Designing a minibinder against a fungal lipid transfer protein

The target is a phosphatidylglycerol/phosphatidylinositol transfer protein from the Aspergillaceae, and the sequence used here may represent just one domain of it.

Target sequence: MNTLFLLASLTAGALAQNAAIGLPKAQESIQAGANNLVVQVQRPNTLTGSEEVAVVIGIQSCADSPCRDPKDVMGHILYNGPFKPVYHEASLPPYQNFTVTVPKSVGAGKAVIGVAHVALVGAGPFPMLQTLEQSVQIA

The site is a surface of strands and their adjoining loops. Much of it is nonpolar, including target V53, V56, L120 and the stretch from P125 to L129, while E51, K71 and N80 supply polar groups. The binder is an 83-residue protein with three helices.

Starting binder sequence: SLAKIIAMFQKQMSKIRNEFMKAASKLTPEELEKKEKEMKKKVSALVKKVLKELFGESDEEKIEKLMEDFEEKFDKMLEKYFN

Folding the sequences together gives this model.
Amino acid sequence: MNTLFLLASLTAGALAQNAAIGLPKAQESIQAGANNLVVQVQRPNTLTGSEEVAVVIGIQSCADSPCRDPKDVMGHILYNGPFKPVYHEASLPPYQNFTVTVPKSVGAGKAVIGVAHVALVGAGPFPMLQTLEQSVQIA
Amino acid sequence: SLAKIIAMFQKQMSKIRNEFMKAASKLTPEELEKKEKEMKKKVSALVKKVLKELFGESDEEKIEKLMEDFEEKFDKMLEKYFN
Repeated sequence: MNTLFLLASLTAGALAQNAAIGLPKAQESIQAGANNLVVQVQRPNTLTGSEEVAVVIGIQSCADSPCRDPKDVMGHILYNGPFKPVYHEASLPPYQNFTVTVPKSVGAGKAVIGVAHVALVGAGPFPMLQTLEQSVQIA
Repeated sequence: SLAKIIAMFQKQMSKIRNEFMKAASKLTPEELEKKEKEMKKKVSALVKKVLKELFGESDEEKIEKLMEDFEEKFDKMLEKYFN
């Protein structure tokens, strides 16, 4: 009669905080040294509510070695500051677009865009920290 | 590594929450207010530490502005939660 304990263990904290990188798309080709790359960070509303604290956006080259998890390596910082997602298209969740510059030192080949997301979750209101990632190609 | 920062943050935040929740049912309004202020101080210090790790110490002015905004939002959410 221990099935209730198993169900309780499924409430791990990661499930409550949906966020995603909407742009660039997976494997999108990005010009080396581009000064107009748009990174879209999406933040769906939650039932308990949340308040945004900050995001950090980084990029790492994977041309000469396997891509690493943003939790281990953020790489070159493209943005660090407030996050103010709002509605735009009815078909998309709230988001903010960040126009960023890809450093020339990020050479051609595979790369990963990472996002560290810090928010305040309304249920017993506490801060939360998570990471997002998107694989891209540098041309 | 950010993975170590995330793990530390989650562990310490869970500890702060559990300590507060364990005590809350036995507190007078005055005692609850003191405990809430203590909790807020611990949470704010932890968030500031995380921002310093994420941004680097050279961004101190930006971190302070984010912390001011955070504390205002945190106070408003605490007010709604306990009222």

A computed assessment of the modelled interface, rather than any experiment, lies behind every structure and outcome described here. Each step mutates the working design, meaning the best binder so far, and is compared with it. Mutations are always in the binder, and residues of the target are marked as such.

Step 1. The mutations are L2F/M77Y. L2, in helix 1, touches target K71, M74 and T131, and M77, in helix 3, lies against target E51, L120 and P125. The pair scores below the working design and is dropped. F2 exchanges target T131 for A116. Y77 hydrogen bonds to the backbone of target G49 and G122 but leaves L120 and P125, and binder L78 also loses target P125. The new polar bonds may not repay the lost nonpolar contact, although either mutation could be responsible.

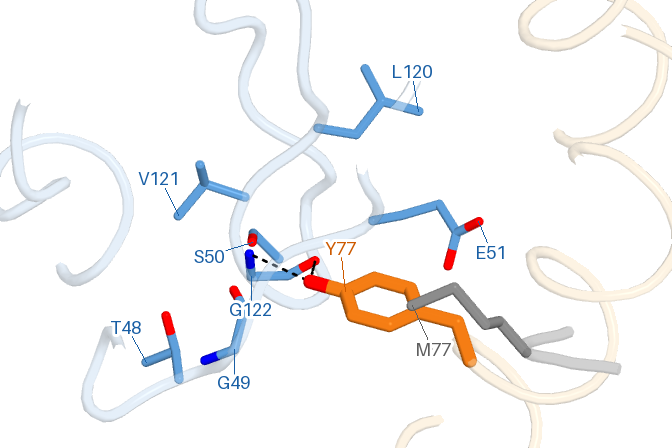
M77Y near target G49, S50, E51 and G122, with the old side chain gray, the new one orange and target residues blue. Dashes in these pictures mark polar contacts in a single prediction; the text follows the consensus of the predictions, so the two can differ.

Step 2. L54G/M77F changes a helix 2 leucine that rests on target V56, along with the methionine that meets target E51, L120 and P125. This variant scores far below the working design. Neither new residue keeps a steady hold on the target, and the binder adopts a different pose. Glycine removes the side chain and tends to destabilize helices, while phenylalanine cannot bend as methionine does; either might unseat the binder.

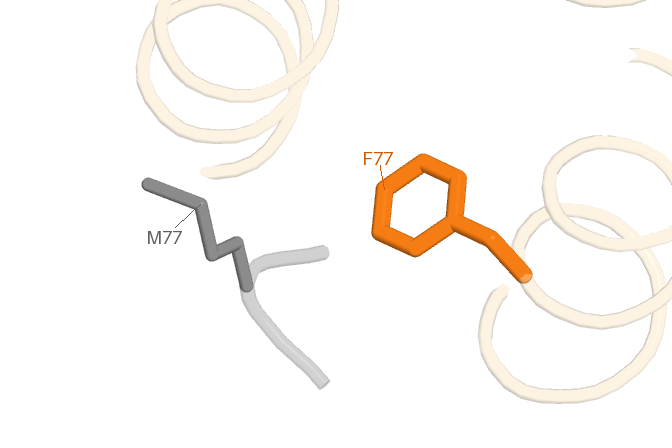
M77F, with the old binder laid onto the new pose and no target residue near enough to draw.

Step 3. R17W replaces a helix 1 arginine that leans on target F126. The result scores below the working design. W17 reaches both target F126 and P125, but binder V43 loses target P127 and binder L2 loses target M74. The bulky ring may gain local contact at the expense of the fit elsewhere.

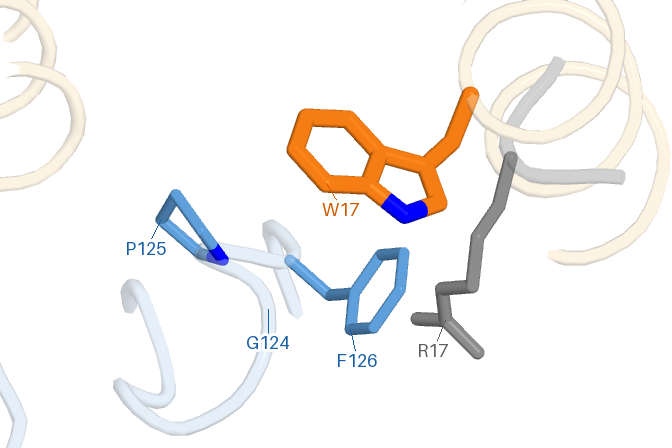
R17W beside target G124, P125 and F126.

Step 4. F9W/F74Y alters two aromatic residues: F9 in helix 1 covers target P127, M128 and L129, and F74 in helix 3 covers target L120 and P125. The pair scores about level with the working design and is not kept. Both new rings retain the same partners, which suggests that this arrangement has room for them but little use for their polar groups.

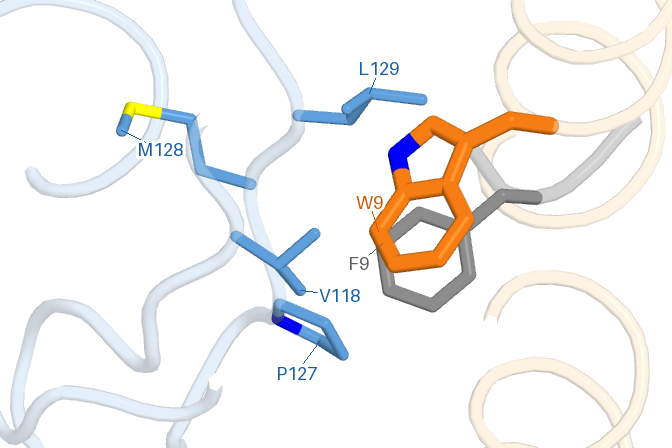
F9W with target V118, P127, M128 and L129.

Step 5. L2M is made alone, at the leucine that meets target K71, M74 and T131. It scores below the working design. M2 keeps the backbone hydrogen bond to target K71 but, like F2 earlier, trades target T131 for A116. Leucine's particular branched shape may suit this spot better than a longer chain.

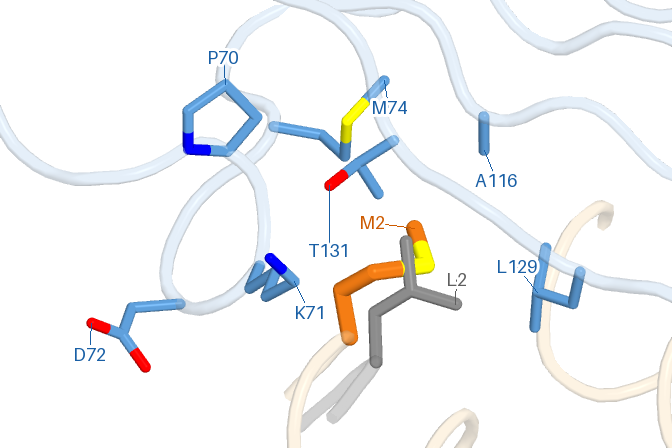
L2M among target K71, M74, A116 and T131.

Step 6. Y81R changes a tyrosine near the end of helix 3 that lies over target G124 and P125. The variant scores above the working design and takes its place. R81 hydrogen bonds to the backbone of target A123 and G124. Elsewhere, binder K76 gains a salt bridge with target E51, and binder L54 reaches target A116. Exposed loop carbonyls are good partners for arginine's long, flexible hydrogen-bond donor, which probably explains the gain in predicted binding.

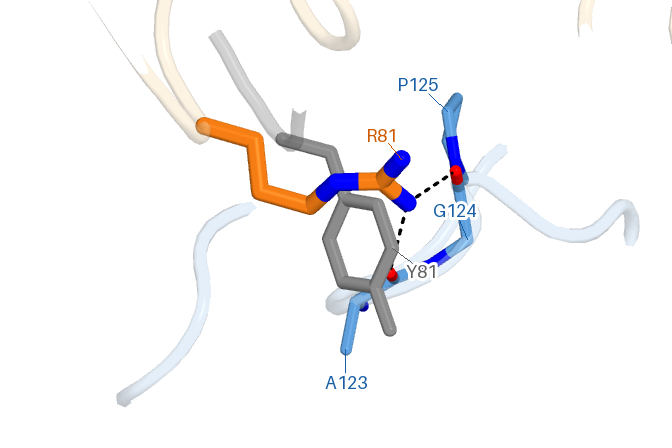
Y81R at target A123, G124 and P125.

Step 7. I5H mutates a helix 1 residue that has no lasting contact with the target. It scores below the working design, now the one carrying R81. H5 makes no steady contact either, so the contacts do not explain the decline.

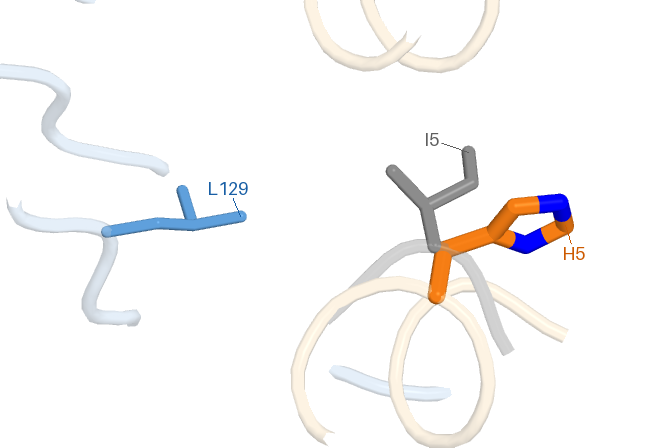
I5H with target L129.

Step 8. M13I replaces a helix 1 methionine that sits against target F126 and P127. The scores are essentially tied, and M13 stays. I13 touches the same residues, so either nonpolar side chain appears adequate here.

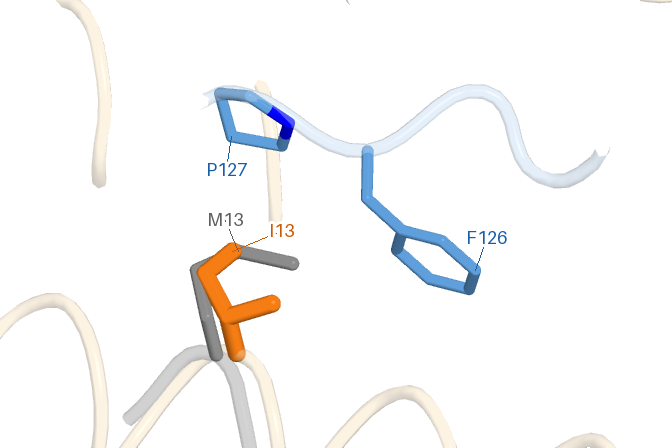
M13I next to target F126 and P127.

Step 9. K62R/F74A makes two changes in helix 3, where K62 hydrogen bonds to the side chain and backbone of target N80 and F74 rests on target L120 and P125. The variant scores far below the working design. R62 preserves those bonds, whereas A74 hardly reaches its partners. The binder also loses the bond from D59 to target N80 and the salt bridge from K76 to target E51. Removing a large ring from a nonpolar patch is the likelier cause, though the mutations are not separated.

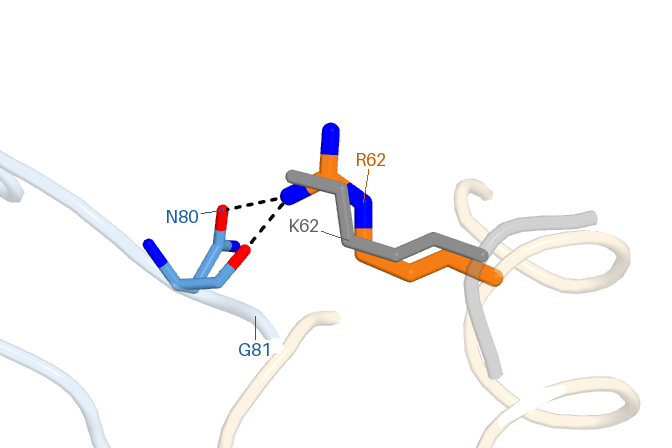
K62R beside target N80 and G81.

Step 10. In I5Y/F9Y, both helix 1 positions become tyrosine. I5 has no steady target partner, while F9 spans target P127, M128 and L129. Together they score below the working design. Y5 remains out of contact, and Y9 loses target M128. The hydroxyl may sit poorly on this nonpolar stretch, but step 7 shows that changing position 5 can be costly by itself.

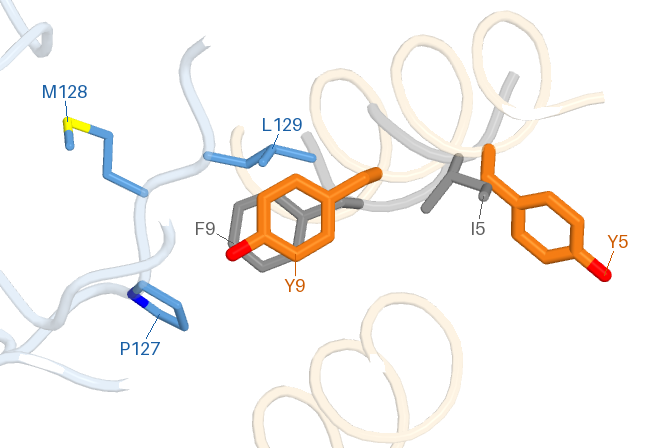
F9Y and I5Y with target P127, M128 and L129.

Step 11. Q10H/F70M changes Q10 in helix 1, which has no regular target contact, and F70 in helix 3, which touches target V53 and L120. This pair scores above the working design, and both mutations are carried forward. H10 only grazes target L129, and M70 keeps both partners. Binder M39 gains target G124, while helix 1 gives up some contact with target K71 and F126. A flexible methionine may let the helices settle more comfortably, but neither mutation can be credited alone.

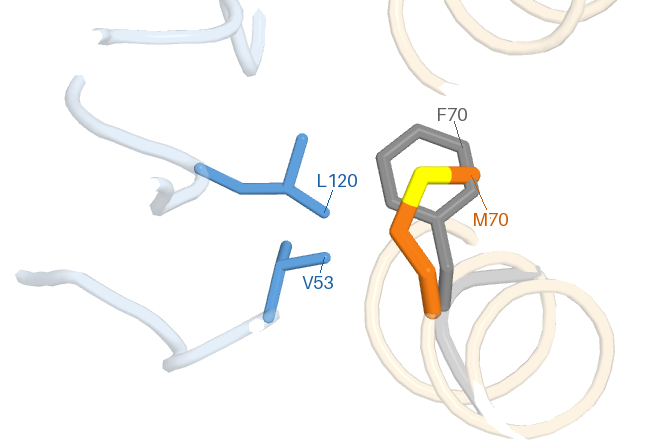
F70M against target V53 and L120.

Step 12. The mutations are L2V/K73R. L2 now touches target K71 and M74, and K73, in helix 3, lies along target E51 and hydrogen bonds to the backbone of target E52. The variant scores below the working design. V2 regains a backbone bond to target K71, and R73 adds a salt bridge with target E51, but binder M77 loses target S50, E51 and L120. Arginine may displace the nearby methionine, or valine may be another poor substitute for L2.

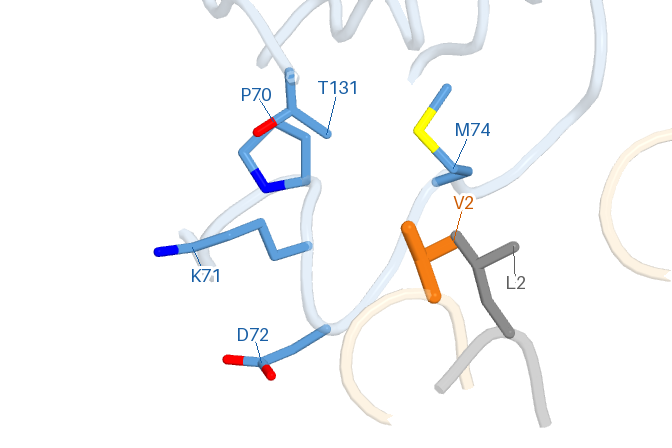
L2V near target K71, D72 and M74.

Step 13. M13I is tried on the current working design, in which M13 touches only target P127. It scores about the same and is not adopted. I13 keeps that contact, again suggesting some freedom in the shape of this nonpolar residue.

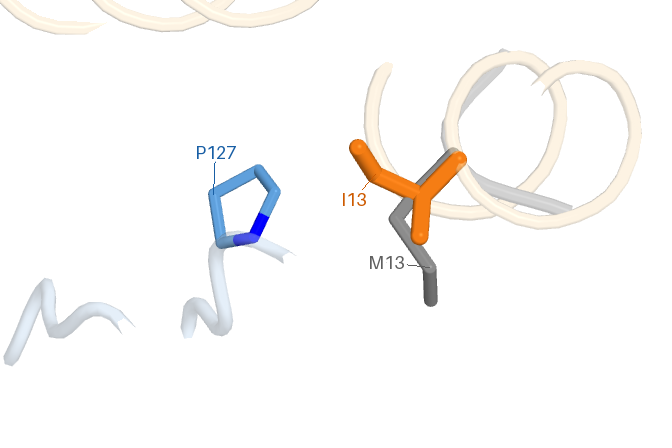
M13I with target P127, the old binder laid onto the new pose.

Step 14. D59Q alters the loop between helices 2 and 3, where D59 hydrogen bonds to target N80. The score hardly moves, and D59 remains. Q59 makes only faint contact with target N80. The lost bond seems to contribute little, perhaps because binder K62 also engages that asparagine.

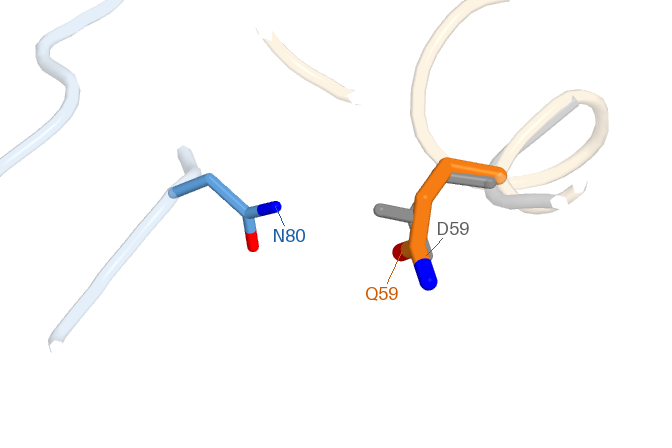
D59Q beside target N80.

Step 15. K40L/L66V combines a change at K40 in helix 2, which has no steady target contact, with one at L66 in helix 3, which lies on target G81 and P82. The combination scores far below the working design. L40 meets target P125, V66 touches target V53 and P82, and the pose shifts. Binder R17 loses target F126, and binder M39 loses target G124 and F126. The new leucine may draw the binder into a poorer position on this loop.

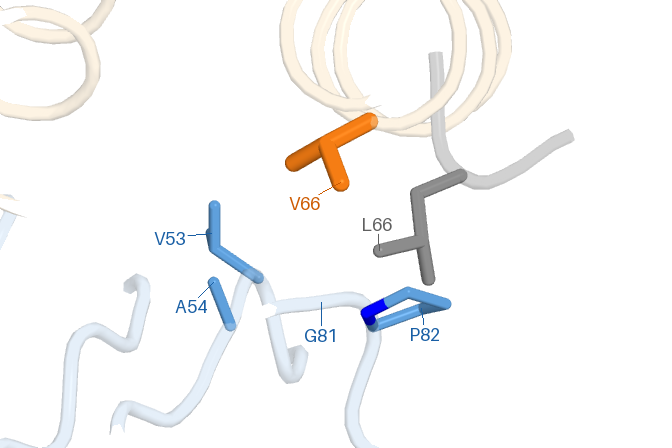
L66V among target V53, A54, G81 and P82.

Step 16. A3S/D59Q pairs the loop mutation, at the aspartate bonded to target N80, with a change at A3 in helix 1, whose backbone bonds to target K71. The variant scores on a par with the working design, which is retained. S3 keeps its backbone bond and adds a hydrogen bond to target D72, while Q59 again just brushes target N80. Since D59Q alone is neutral, the serine seems to add little, possibly because water competes for such a bond.

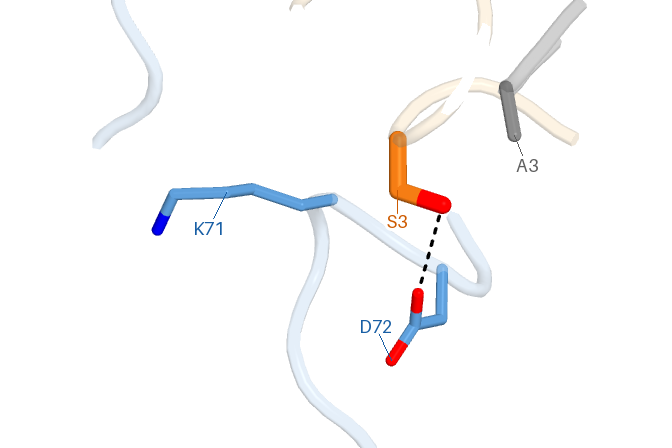
A3S with target K71 and D72.

Step 17. L66V is made by itself, shortening the leucine that covers target G81 and P82. There is no appreciable change in score, and L66 is kept. V66 contacts target V53 instead, and binder F55 gains a backbone hydrogen bond to target N80. Because valine alone is tolerated, the large loss in step 15 probably comes from K40L or from the two mutations acting together.

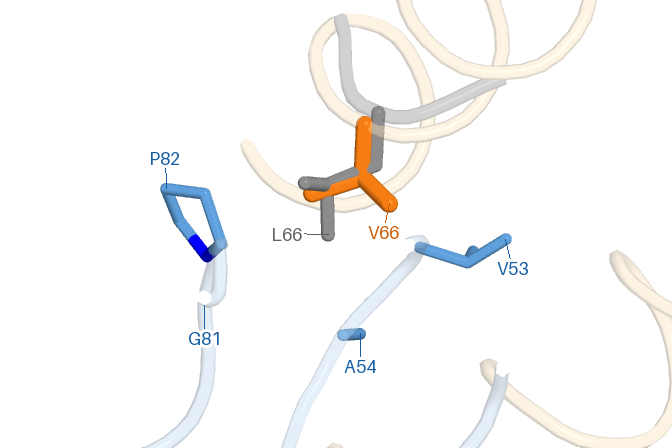
L66V with target V53, A54, G81 and P82.

Step 18. F9W/F74Y returns, now alongside H10, M70 and R81. F9 still spans target P127, M128 and L129, and F74 rests on target L120 and P125. This time the pair scores below the working design. Y74 keeps its partners, but W9 retains only target P127, and binder L2 loses target M74. The neighboring H10, or the adjusted seating of helix 1, may leave less room for tryptophan than in step 4. A mutation's effect can depend on the sequence around it.

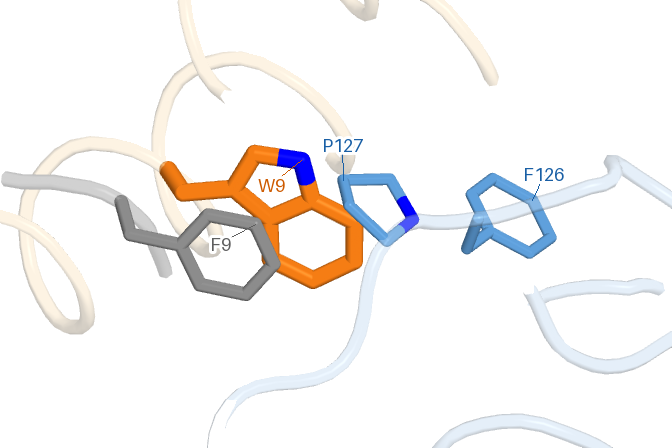
F9W near target F126 and P127, the old binder laid onto the new pose.

Step 19. M39A trims a helix 2 methionine that touches target G124 and F126. It scores below the working design and is discarded. A39 has no steady target contact, and although binder M13 regains target F126, this apparently does not compensate. The position seems to need a side chain long enough to reach the target.

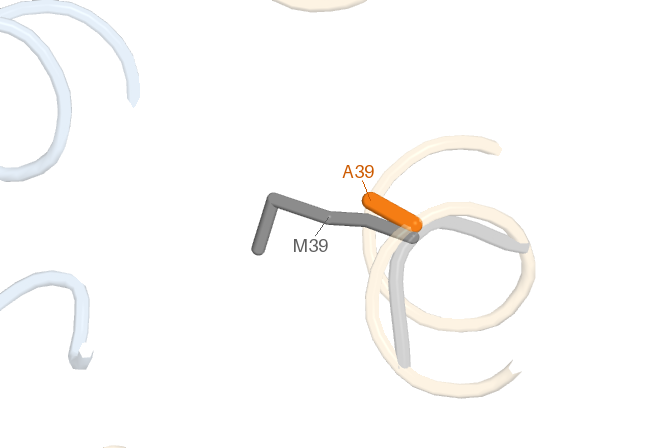
M39A, with the old binder laid onto the new pose and no target residue close enough to show.

The best design overall is the one from step 11, carrying Q10H/F70M/Y81R. It scores above the starting binder, and its interface is predicted with confidence.

Final binder sequence: SLAKIIAMFHKQMSKIRNEFMKAASKLTPEELEKKEKEMKKKVSALVKKVLKELFGESDEEKIEKLMEDMEEKFDKMLEKRFN

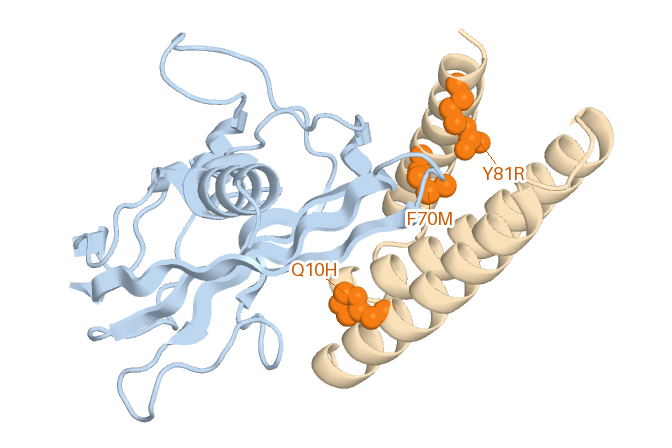
The whole final complex, with the target pale blue, the binder pale orange and the side chains that differ from the start as orange spheres.

The predictions favor a broad nonpolar interface with polar contacts at its edges. Binder F9, M13, R17, M39, V43 and V47 enclose the target stretch from G124 to L129. Phenylalanine is the safest choice at 9, methionine or isoleucine serves at 13, and 39 does better with methionine than alanine. Binder M70, F74 and M77 gather around target L120, with a large ring apparently needed at 74 and flexible methionines preferred at 70 and 77. Binder L54 and F55 cover target V56, and L2 suits target K71 and M74. Several of these preferences rest on paired mutations and are correspondingly tentative.

Among polar contacts, the clearest predicted gain comes from arginine at binder position 81, which bonds to the backbone of target A123 and G124. Binder K73 and K76 engage target E51 and E52, and binder K62 bonds to target N80, while positions 3, 59 and 66 tolerate the modest changes tried. The models disfavor stripping the side chains from 39 and probably 54 and 74, placing tryptophan at 17 or probably leucine at 40, and replacing L2 or I5. In these predictions, an added hydrogen bond or salt bridge brings no benefit when it comes with the loss of nonpolar contact around target L120.